Designing an antibody Fv against a bacterial peptidoglycan-binding domain-containing protein

The starting design is an antibody Fv modelled against a bacterial peptidoglycan-binding domain-containing protein, possibly just one domain of it. Every structure and outcome here is computed, and none is measured.

Target sequence: AQAPHPKAEPVSLNGAAKPASRDLIAKIQQGLINIAYADVKVDGVAGQQTRNAIRAFEKHYRLPETGEPSEAVLKKLKSIGAL

Starting design: VH: DVQLQESGPSLVKPSQTLSLTCSVTGDSITDTTLSWIRKFPGNRLEYMGYVNFAGSTGYNPSLKSRISITRDTSKNQYYLDLNSVTTEDTATYYCANLQTGYWGQGTLVTVSA VL: DIVLTQSPATLSVTPGNSVSLSCRASQSILSALHWYQQKSHESPRLLIKAASTLMSGIPSRFSGSGSGTDFTLSINSVETEDFGMYFCQQTITLLRTFGGGTKLEIK

Predicted structure:
């Protein structure tokens, strides 16, 4: 399937999710390293290795298995002492 | 309160296997990553390795195939095995949860004929 | 491997004076640096995580600063209970490394 083409003027739609910030991704990556769960770089880029690690983390804690860096993942990392 | 306590022999002969237990009280270890660290005479600290909450391990390359870190979640315990020890393995051995900053009291192991 | 170099090796100070301890990393570790205190016959105690976050229960005279490769632990108005060893630890890699330590002793 073809990916949607971006428009010249992005329309802000109700409920559209923003891409995770570089800072959020980096914090999640550091948290995953702190619990020795993933051998990822702390670079703020959600590559496949980071997304795979997030998905495994979500599975372990019985969260929705999105594989996406999110505030929910960050909060879970903080609650278990990773950050 | 969470506490970690190392136990095992204080004297091991060269070429034998050093086996230590880290017992955790006050919380379940199912969500914990545990590290083993040793302090040599002269105050040098060496990170030995970890076992994470999913049971996966990582080891310091300087210890290569000599080291094994395991756990038993039903006993709330972690284990360190270090094979083929020499006198240079004499150190105080700690288990630690580096996420929380909790370390055990440490146990001195002397390797001597 | 990421090497952490602590300086000075020994720091003699009169109680009441302020001191700074240095930890330098061989490559950038962002802010992934912990500071530990270890007194004689005790286990290490985590003072500061992530370069600058003071742990609960640690006196406010302790502070941490720095990022990248150069990090400082500061103790404002040293007290007698502060004497002992101080170690830095990088946490940017799964296999942590420690600095060689600084001994803080009474002058």
């Amino acid at each position: 399937a073809q990916a949607p083409h971006p428009k010249a003027e992005p329309v802000s739609l109700n409920g559209a999710a923003k891409p995770a910030s570089r800072d959020l991704i980096a914090k999640i990556q550091q948290g995953l390293i702190n619990i020795a769960y993933a051998d990822v770089k702390v670079d703020g880029v959600a590559g496949q290795q980071t997304r795979n690690a997030i998905r495994a983390f979500e599975k372990h804690y019985r969260l929705p298995e999105t594989g996406e860096p999110s505030e929910a993942v960050l909060k879970k990392l903080k609650s278990i002492g990773a950050l | 309160d969470v506490q970690l306590q190392e136990s095992g022999p204080s004297l091991v002969k060269p070429s034998q296997t050093l086996s230590l237990t880290c017992s955790v009280t006050g919380d379940s270890i199912t969500d914990t990553t545990l590290s083993w660290i040793r302090k040599f005479p002269g105050n040098r600290l060496e990170y030995m390795g970890y076992v994470n909450f999913a049971g996966s391990t990582g080891y310091n390359p300087s210890l290569k195939s000599r080291i094994s870190i395991t756990r038993d979640t039903s006993k709330n315990q972690y284990y360190l095995d270090l094979n083929s020890v020499t006198t240079e393995d004499t150190a105080t051995y700690y288990c630690a949860n580096l996420q929380t900053g909790y370390w055990g009291q440490g146990t001195l192991v002397t390797v001597s004929a | 491997d990421i090497v952490l170099t602590q300086s000075p090796a020994t720091l003699s100070v009169t109680p009441g004076n302020s001191v700074s301890l240095s930890c330098r990393a061989s490559q950038s570790i962002l802010s992934a640096l912990h500071w530990y205190q270890q007194k004689s016959h005790e286990s290490p105690r985590l003072l500061i995580k992530a370069a600058s976050t003071l742990m609960s229960g640690i006196p406010s005279r302790f502070s941490g600063s720095g990022s990248g490769t150069d990090f400082t632990l500061s103790i404002n108005s040293v007290e007698t209970e502060d004497f002992g060893m101080y170690f830095c630890q990088q946490t940017i890699t799964l296999l942590r490394t420690f600095g060689g330590g600084t001994k803080l002793e009474i002058k």

Numbering runs sequentially along each chain, without an antibody scheme. The Fv sits over a target helix and the loop that follows it, from Gln30 to Val42. Heavy Phe53 lies among target Ile35, Tyr37, Phe57, His60 and Tyr61, while light Leu94 rests against target Ile33, Ala36, Ala38 and Asp39. Heavy Thr33, heavy Asn52 and light Arg96 hydrogen-bond to the target backbone from Ile33 to Ala36. This design is the first running best.

Q: In trial 1, does binding survive heavy p.Tyr50Ile + heavy p.Asn52Phe intact?

A: No, it is predicted to weaken greatly. Both original CDR-H2 residues lie against target Ala36, and heavy Asn52 hydrogen-bonds to its backbone. A phenylalanine side chain cannot make that bond and needs more room. The variant cannot be placed reliably on the target, so this explanation remains an inference.

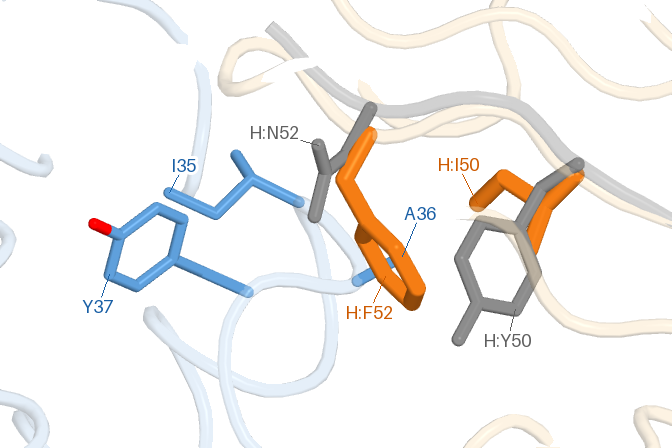
Heavy p.Tyr50Ile + heavy p.Asn52Phe are overlaid on the earlier pose, with old side chains gray, new ones orange and target Ile35, Ala36 and Tyr37 blue. Each close-up shows one of several predicted models, with close polar atoms joined by dashes; some don't hold up in repeat predictions, and the text doesn't count them.

Q: In trial 2, if heavy p.Thr30Ser + light p.Arg96His were the only differences from the running best, would binding remain the same?

A: No, predicted binding would decrease. Heavy position 30 grazes target His60 either way. Light Arg96, in CDR-L3, hydrogen-bonds to the backbone of target Ile33 and Asn34, which the shorter histidine hardly reaches. That loss probably outweighs new bonds from light Thr91 to target Gln30 and Asn34. Heavy Asp31 also shifts its bond from target Tyr61 to His60.

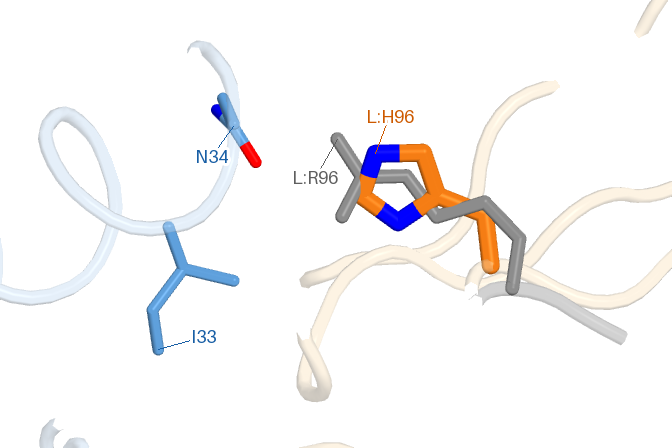
Light p.Arg96His is shown with target Ile33 and Asn34.

Q: For trial 3, can you tell me whether heavy p.Phe53Glu + heavy p.Gln99Tyr damages the interface?

A: Yes, predicted binding suffers badly, and no dependable pose emerges. Glutamate would bring a charge into the largely aromatic patch that holds heavy Phe53. In CDR-H3, tyrosine may be too bulky where heavy Gln99 meets target Ile35 and Gly81 and bonds to the Ile80 backbone. Either substitution could be responsible.

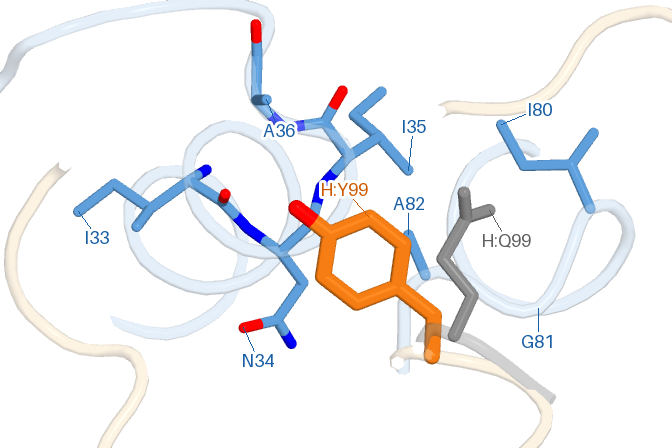
Heavy p.Gln99Tyr is overlaid on the earlier pose near target Ile35, Ile80 and Gly81.

Q: In trial 4, does heavy p.Asp31Tyr + heavy p.Tyr50Leu compromise recognition of the target?

A: Yes, modelled recognition is compromised. Heavy Asp31, in CDR-H1, touches and hydrogen-bonds to target Tyr61, whereas tyrosine only brushes target His60. Heavy Leu50 keeps the contact with target Ala36, so the lost bond is the more visible suspect.

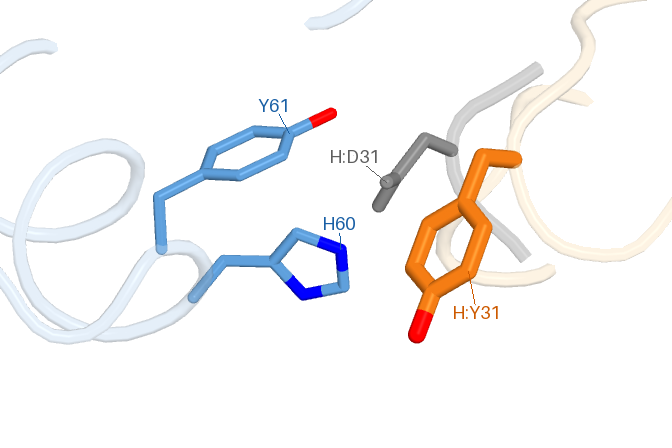
Heavy p.Asp31Tyr is shown with target His60 and Tyr61.

Q: In trial 5, does the heavy p.Phe53Tyr + light p.Leu94Arg variant bind more tightly than the running best?

A: No; predicted binding is far weaker, with no trustworthy placement. Tyrosine adds a hydroxyl that the patch around heavy Phe53 may not accommodate. Arginine puts a long, charged side chain where light Leu94 meets mostly nonpolar target residues, which could be costly despite nearby target Asp39.

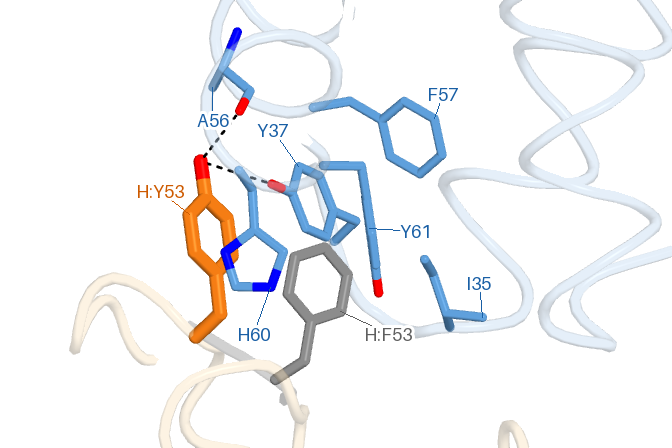
Heavy p.Phe53Tyr is shown with target Ile35, Tyr37, Phe57, His60 and Tyr61.

Q: True or false for trial 6: heavy p.Phe53Pro + light p.Ala32Leu would boost affinity for the target.

A: True, predicted affinity goes up, and this becomes the running best. In CDR-L1, light Leu32 presses against target Gln30, which alanine scarcely reaches. Yet heavy Pro53 only skims the patch that phenylalanine fills. Light Thr91 trades its backbone bond to target Gln30 for a bond to Asn34, and packing is lost at heavy Asn52 and light Ile92. The contacts do not readily explain the gain.

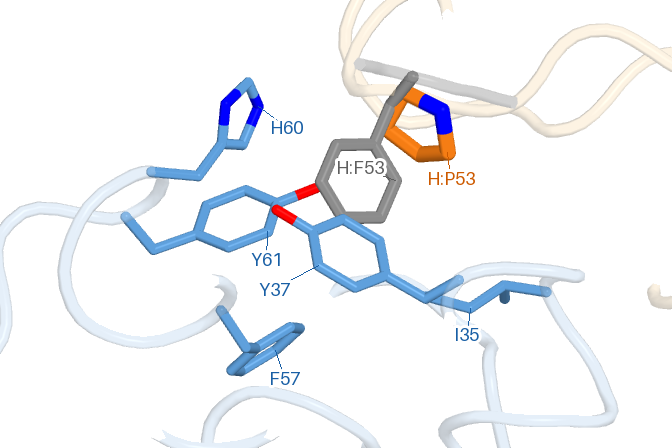
Heavy p.Phe53Pro is shown with target Ile35, Tyr37, Phe57, His60 and Tyr61.

Q: In trial 7, does binding survive heavy p.Ala54Leu + light p.Leu94Thr intact?

A: No, it is expected to weaken. Heavy Leu54, in CDR-H2, keeps alanine's contact with target Tyr37 and adds His60. Light Thr94 gives up target Ile33 but hydrogen-bonds to Asp39 through its backbone and side chain. Light Thr91 loses its bond to target Asn34, and the losses may outweigh the additions.

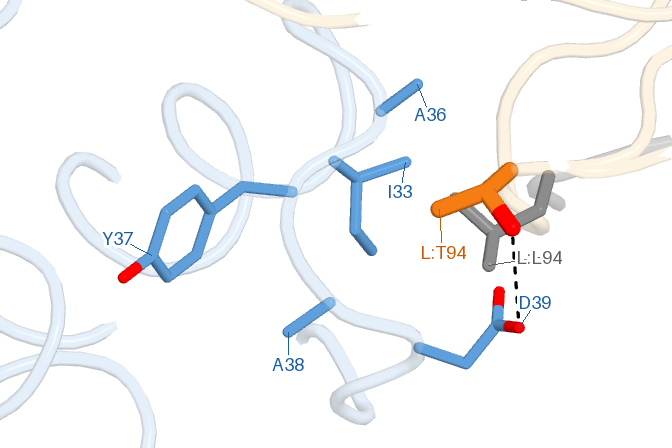
Light p.Leu94Thr is shown with target Ile33, Ala36, Ala38 and Asp39.

Q: In trial 8, if heavy p.Pro53Leu + light p.Ser31Thr were the only differences from the running best, would binding remain the same?

A: No, computed binding would increase, and both substitutions are carried forward. Heavy Leu53 settles against target Ile35, Tyr37, His60 and Tyr61, plausibly covering nonpolar surface that proline leaves open. Light Thr31 just reaches target Gln30, where serine has no steady contact. Their contributions cannot be separated.

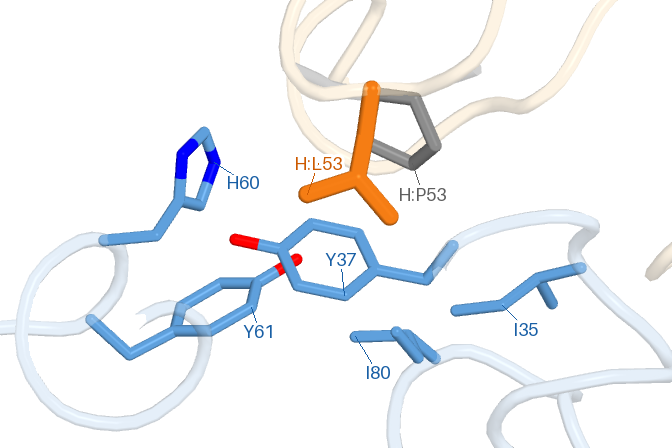
Heavy p.Pro53Leu is shown with target Ile35, Tyr37, His60 and Tyr61.

Q: For trial 9, can you tell me whether heavy p.Leu53Pro + heavy p.Ala54Leu + light p.Leu94Thr damages the interface?

A: Yes, predicted binding suffers greatly. Heavy Pro53 keeps target Tyr37 and His60 but loses Ile35 and Tyr61, while heavy Leu54 meets only Tyr37, as alanine does. Light Thr94 again exchanges packing against target Ile33 for bonds to Asp39. Reduced nonpolar contact is a possible cause.

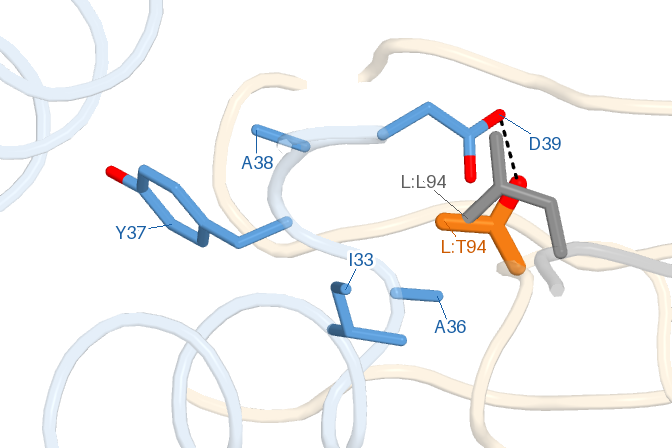
Light p.Leu94Thr appears beside target Ile33, Ala36, Ala38 and Asp39.

Q: In trial 10, does heavy p.Thr32Asp + heavy p.Ala54Leu compromise recognition of the target?

A: Yes, modelled recognition is severely compromised. Heavy position 32 makes no lasting target contact before or after, and heavy Leu54 adds target His60 to Tyr37, so the contacts do not explain the drop. The new charge or extra bulk might disturb the binder's loops.

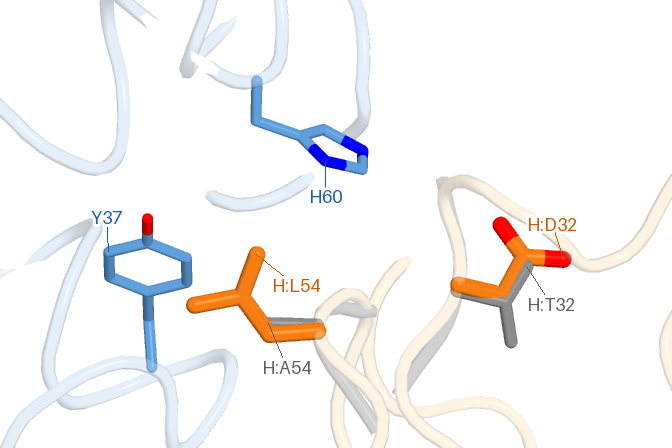
Heavy p.Thr32Asp + heavy p.Ala54Leu are shown with target Tyr37 and His60.

Q: In trial 11, does the heavy p.Ala54Leu + light p.Leu94Thr variant bind more tightly than the running best?

A: No; predicted binding is far weaker. This repeats the pair from trial 7, now alongside heavy Leu53 and light Thr31. Heavy Leu54 again reaches target His60, but light Thr94 retains only target Ala36, losing Ile33 and Asp39 and forming no hydrogen bond. Threonine's fit apparently depends on the rest of the interface.

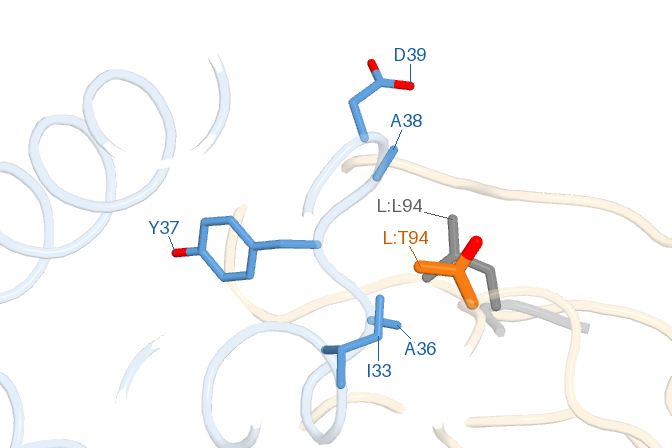
Light p.Leu94Thr is drawn with target Ile33, Ala36, Ala38 and Asp39.

Q: True or false for trial 12: heavy p.Leu53Gly + light p.Leu32Val + light p.Leu94Gln would boost affinity for the target.

A: False; predicted affinity falls steeply, and the pose is uncertain. Each replaced leucine packs against the target. Glycine leaves the patch around target Tyr37 unfilled, valine may fall short of target Gln30, and glutamine brings a polar group toward target Ile33. Any of these could contribute.

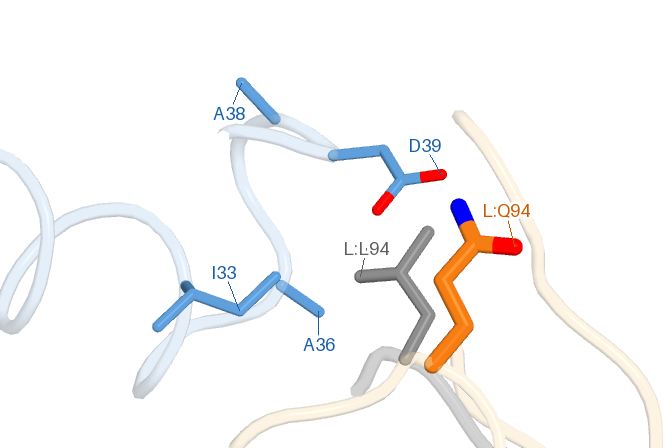
Light p.Leu94Gln is overlaid on the earlier pose near target Ile33, Ala36, Ala38 and Asp39.

Q: In trial 13, does binding survive heavy p.Leu53Pro + light p.Leu32Ala + light p.Leu94Thr intact?

A: Yes, and it is predicted to improve, making this the running best. Light Thr94 now bonds to target Asp39 through backbone and side chain while also lying against Ile33, Ala36 and Ala38. Heavy Pro53 retains only target Tyr37, and light Ala32 hardly meets target Gln30. However, light Thr91 regains its backbone bond to target Gln30, and light Ile92 returns to target Val42. This variant differs from that of trial 9 only in having alanine for leucine at heavy 54 and light 32, suggesting that less bulk at one or both lets CDR-L3 seat better.

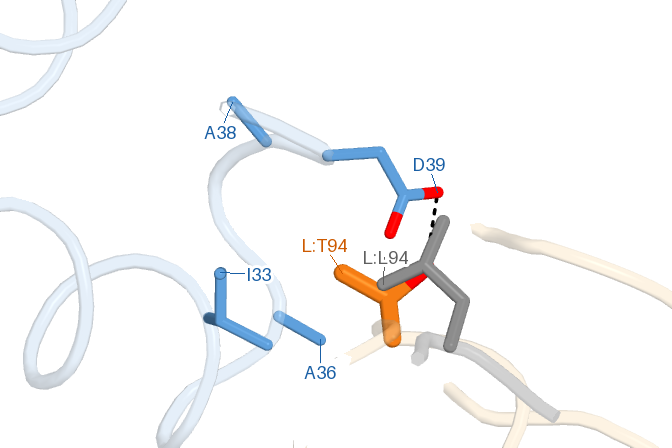
Light p.Leu94Thr is shown among target Ile33, Ala36, Ala38 and Asp39.

Q: In trial 14, if heavy p.Asp31Gly + heavy p.Leu98Gly + light p.Leu30Phe were the only differences from the running best, would binding remain the same?

A: No, predicted binding would decrease. Heavy Gly31 loses aspartate's bond to target Tyr61 and its contact with Ile80. Heavy Gly98 gives up a faint touch on target Ala36, and light Phe30 only grazes target Val42, where leucine sits snugly. The cost may be shared.

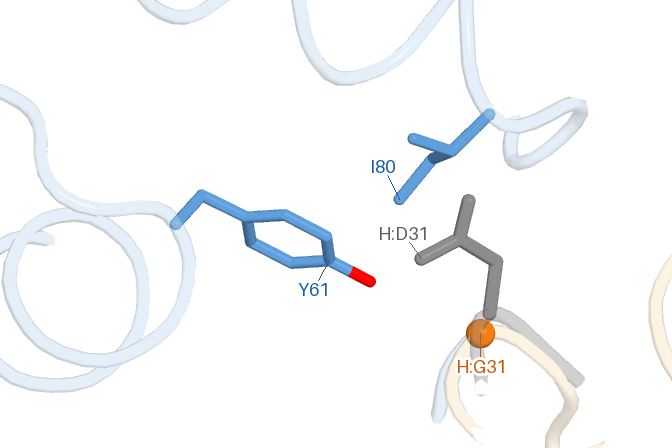
Heavy p.Asp31Gly is shown with target Tyr61 and Ile80.

Q: For trial 15, can you tell me whether heavy p.Asp31Ile + light p.Thr91Trp damages the interface?

A: Yes, binding is expected to suffer. Heavy Ile31 bonds to target Tyr61 only through its backbone and loses target Ile80. Light Trp91 keeps the backbone bond to target Gln30 and adds contact with Asn34, while heavy Gln99 loses target Gly81. The larger ring apparently does not make up for these losses.

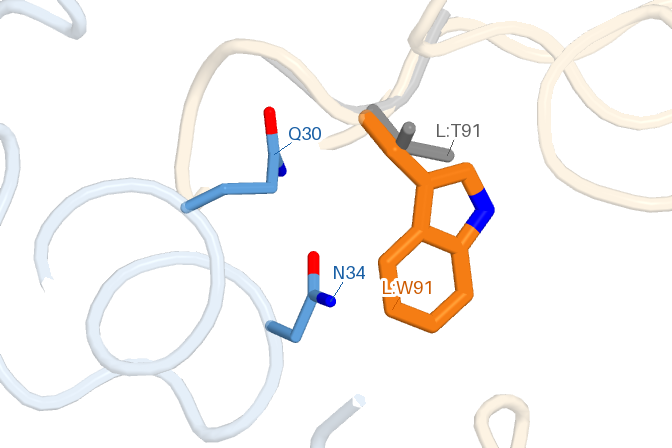
Light p.Thr91Trp is shown with target Gln30 and Asn34.

The overall best comes from trial 13 and is predicted to bind far better than the start. It carries heavy p.Phe53Pro + light p.Ser31Thr + light p.Leu94Thr.

Final design: VH: DVQLQESGPSLVKPSQTLSLTCSVTGDSITDTTLSWIRKFPGNRLEYMGYVNPAGSTGYNPSLKSRISITRDTSKNQYYLDLNSVTTEDTATYYCANLQTGYWGQGTLVTVSA VL: DIVLTQSPATLSVTPGNSVSLSCRASQSILTALHWYQQKSHESPRLLIKAASTLMSGIPSRFSGSGSGTDFTLSINSVETEDFGMYFCQQTITTLRTFGGGTKLEIK

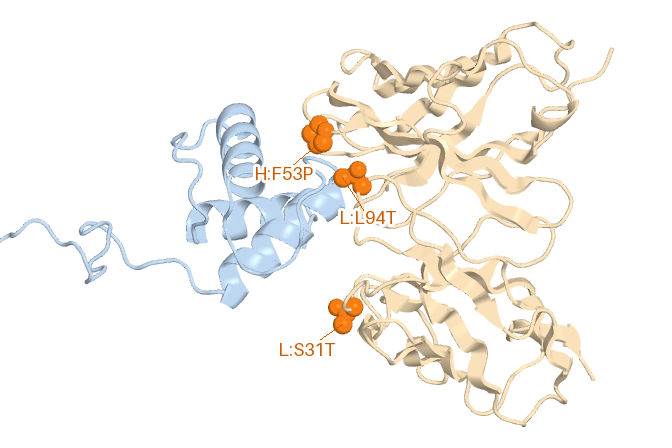
The whole final complex shows the target in pale blue, the binder in pale orange and side chains that differ from the start as orange spheres.

The predictions favor a binder that hydrogen-bonds to the target backbone from Ile33 to Ala36 through heavy Thr33, heavy Asn52 and the long side chain of light Arg96. Around this core, they favor aspartate at heavy 31 for target Tyr61, and threonine at light 94 when it can bond to target Asp39 while staying against Ile33. Heavy Tyr50 and Gln99 cover target Ala36 and Ile35, and the aliphatic light Leu30 and Ile92 cover target Val42. Heavy 53 suits a nonpolar residue, with the choice of proline or leucine depending on the other substitutions, and heavy 54 fares best as alanine.

The predictions disfavor designs with leucine at heavy 54, with glutamate, tyrosine or glycine at heavy 53, with arginine or glutamine at light 94, or without heavy Asp31 or light Arg96. Since every trial combines substitutions, these preferences describe combinations more surely than single residues.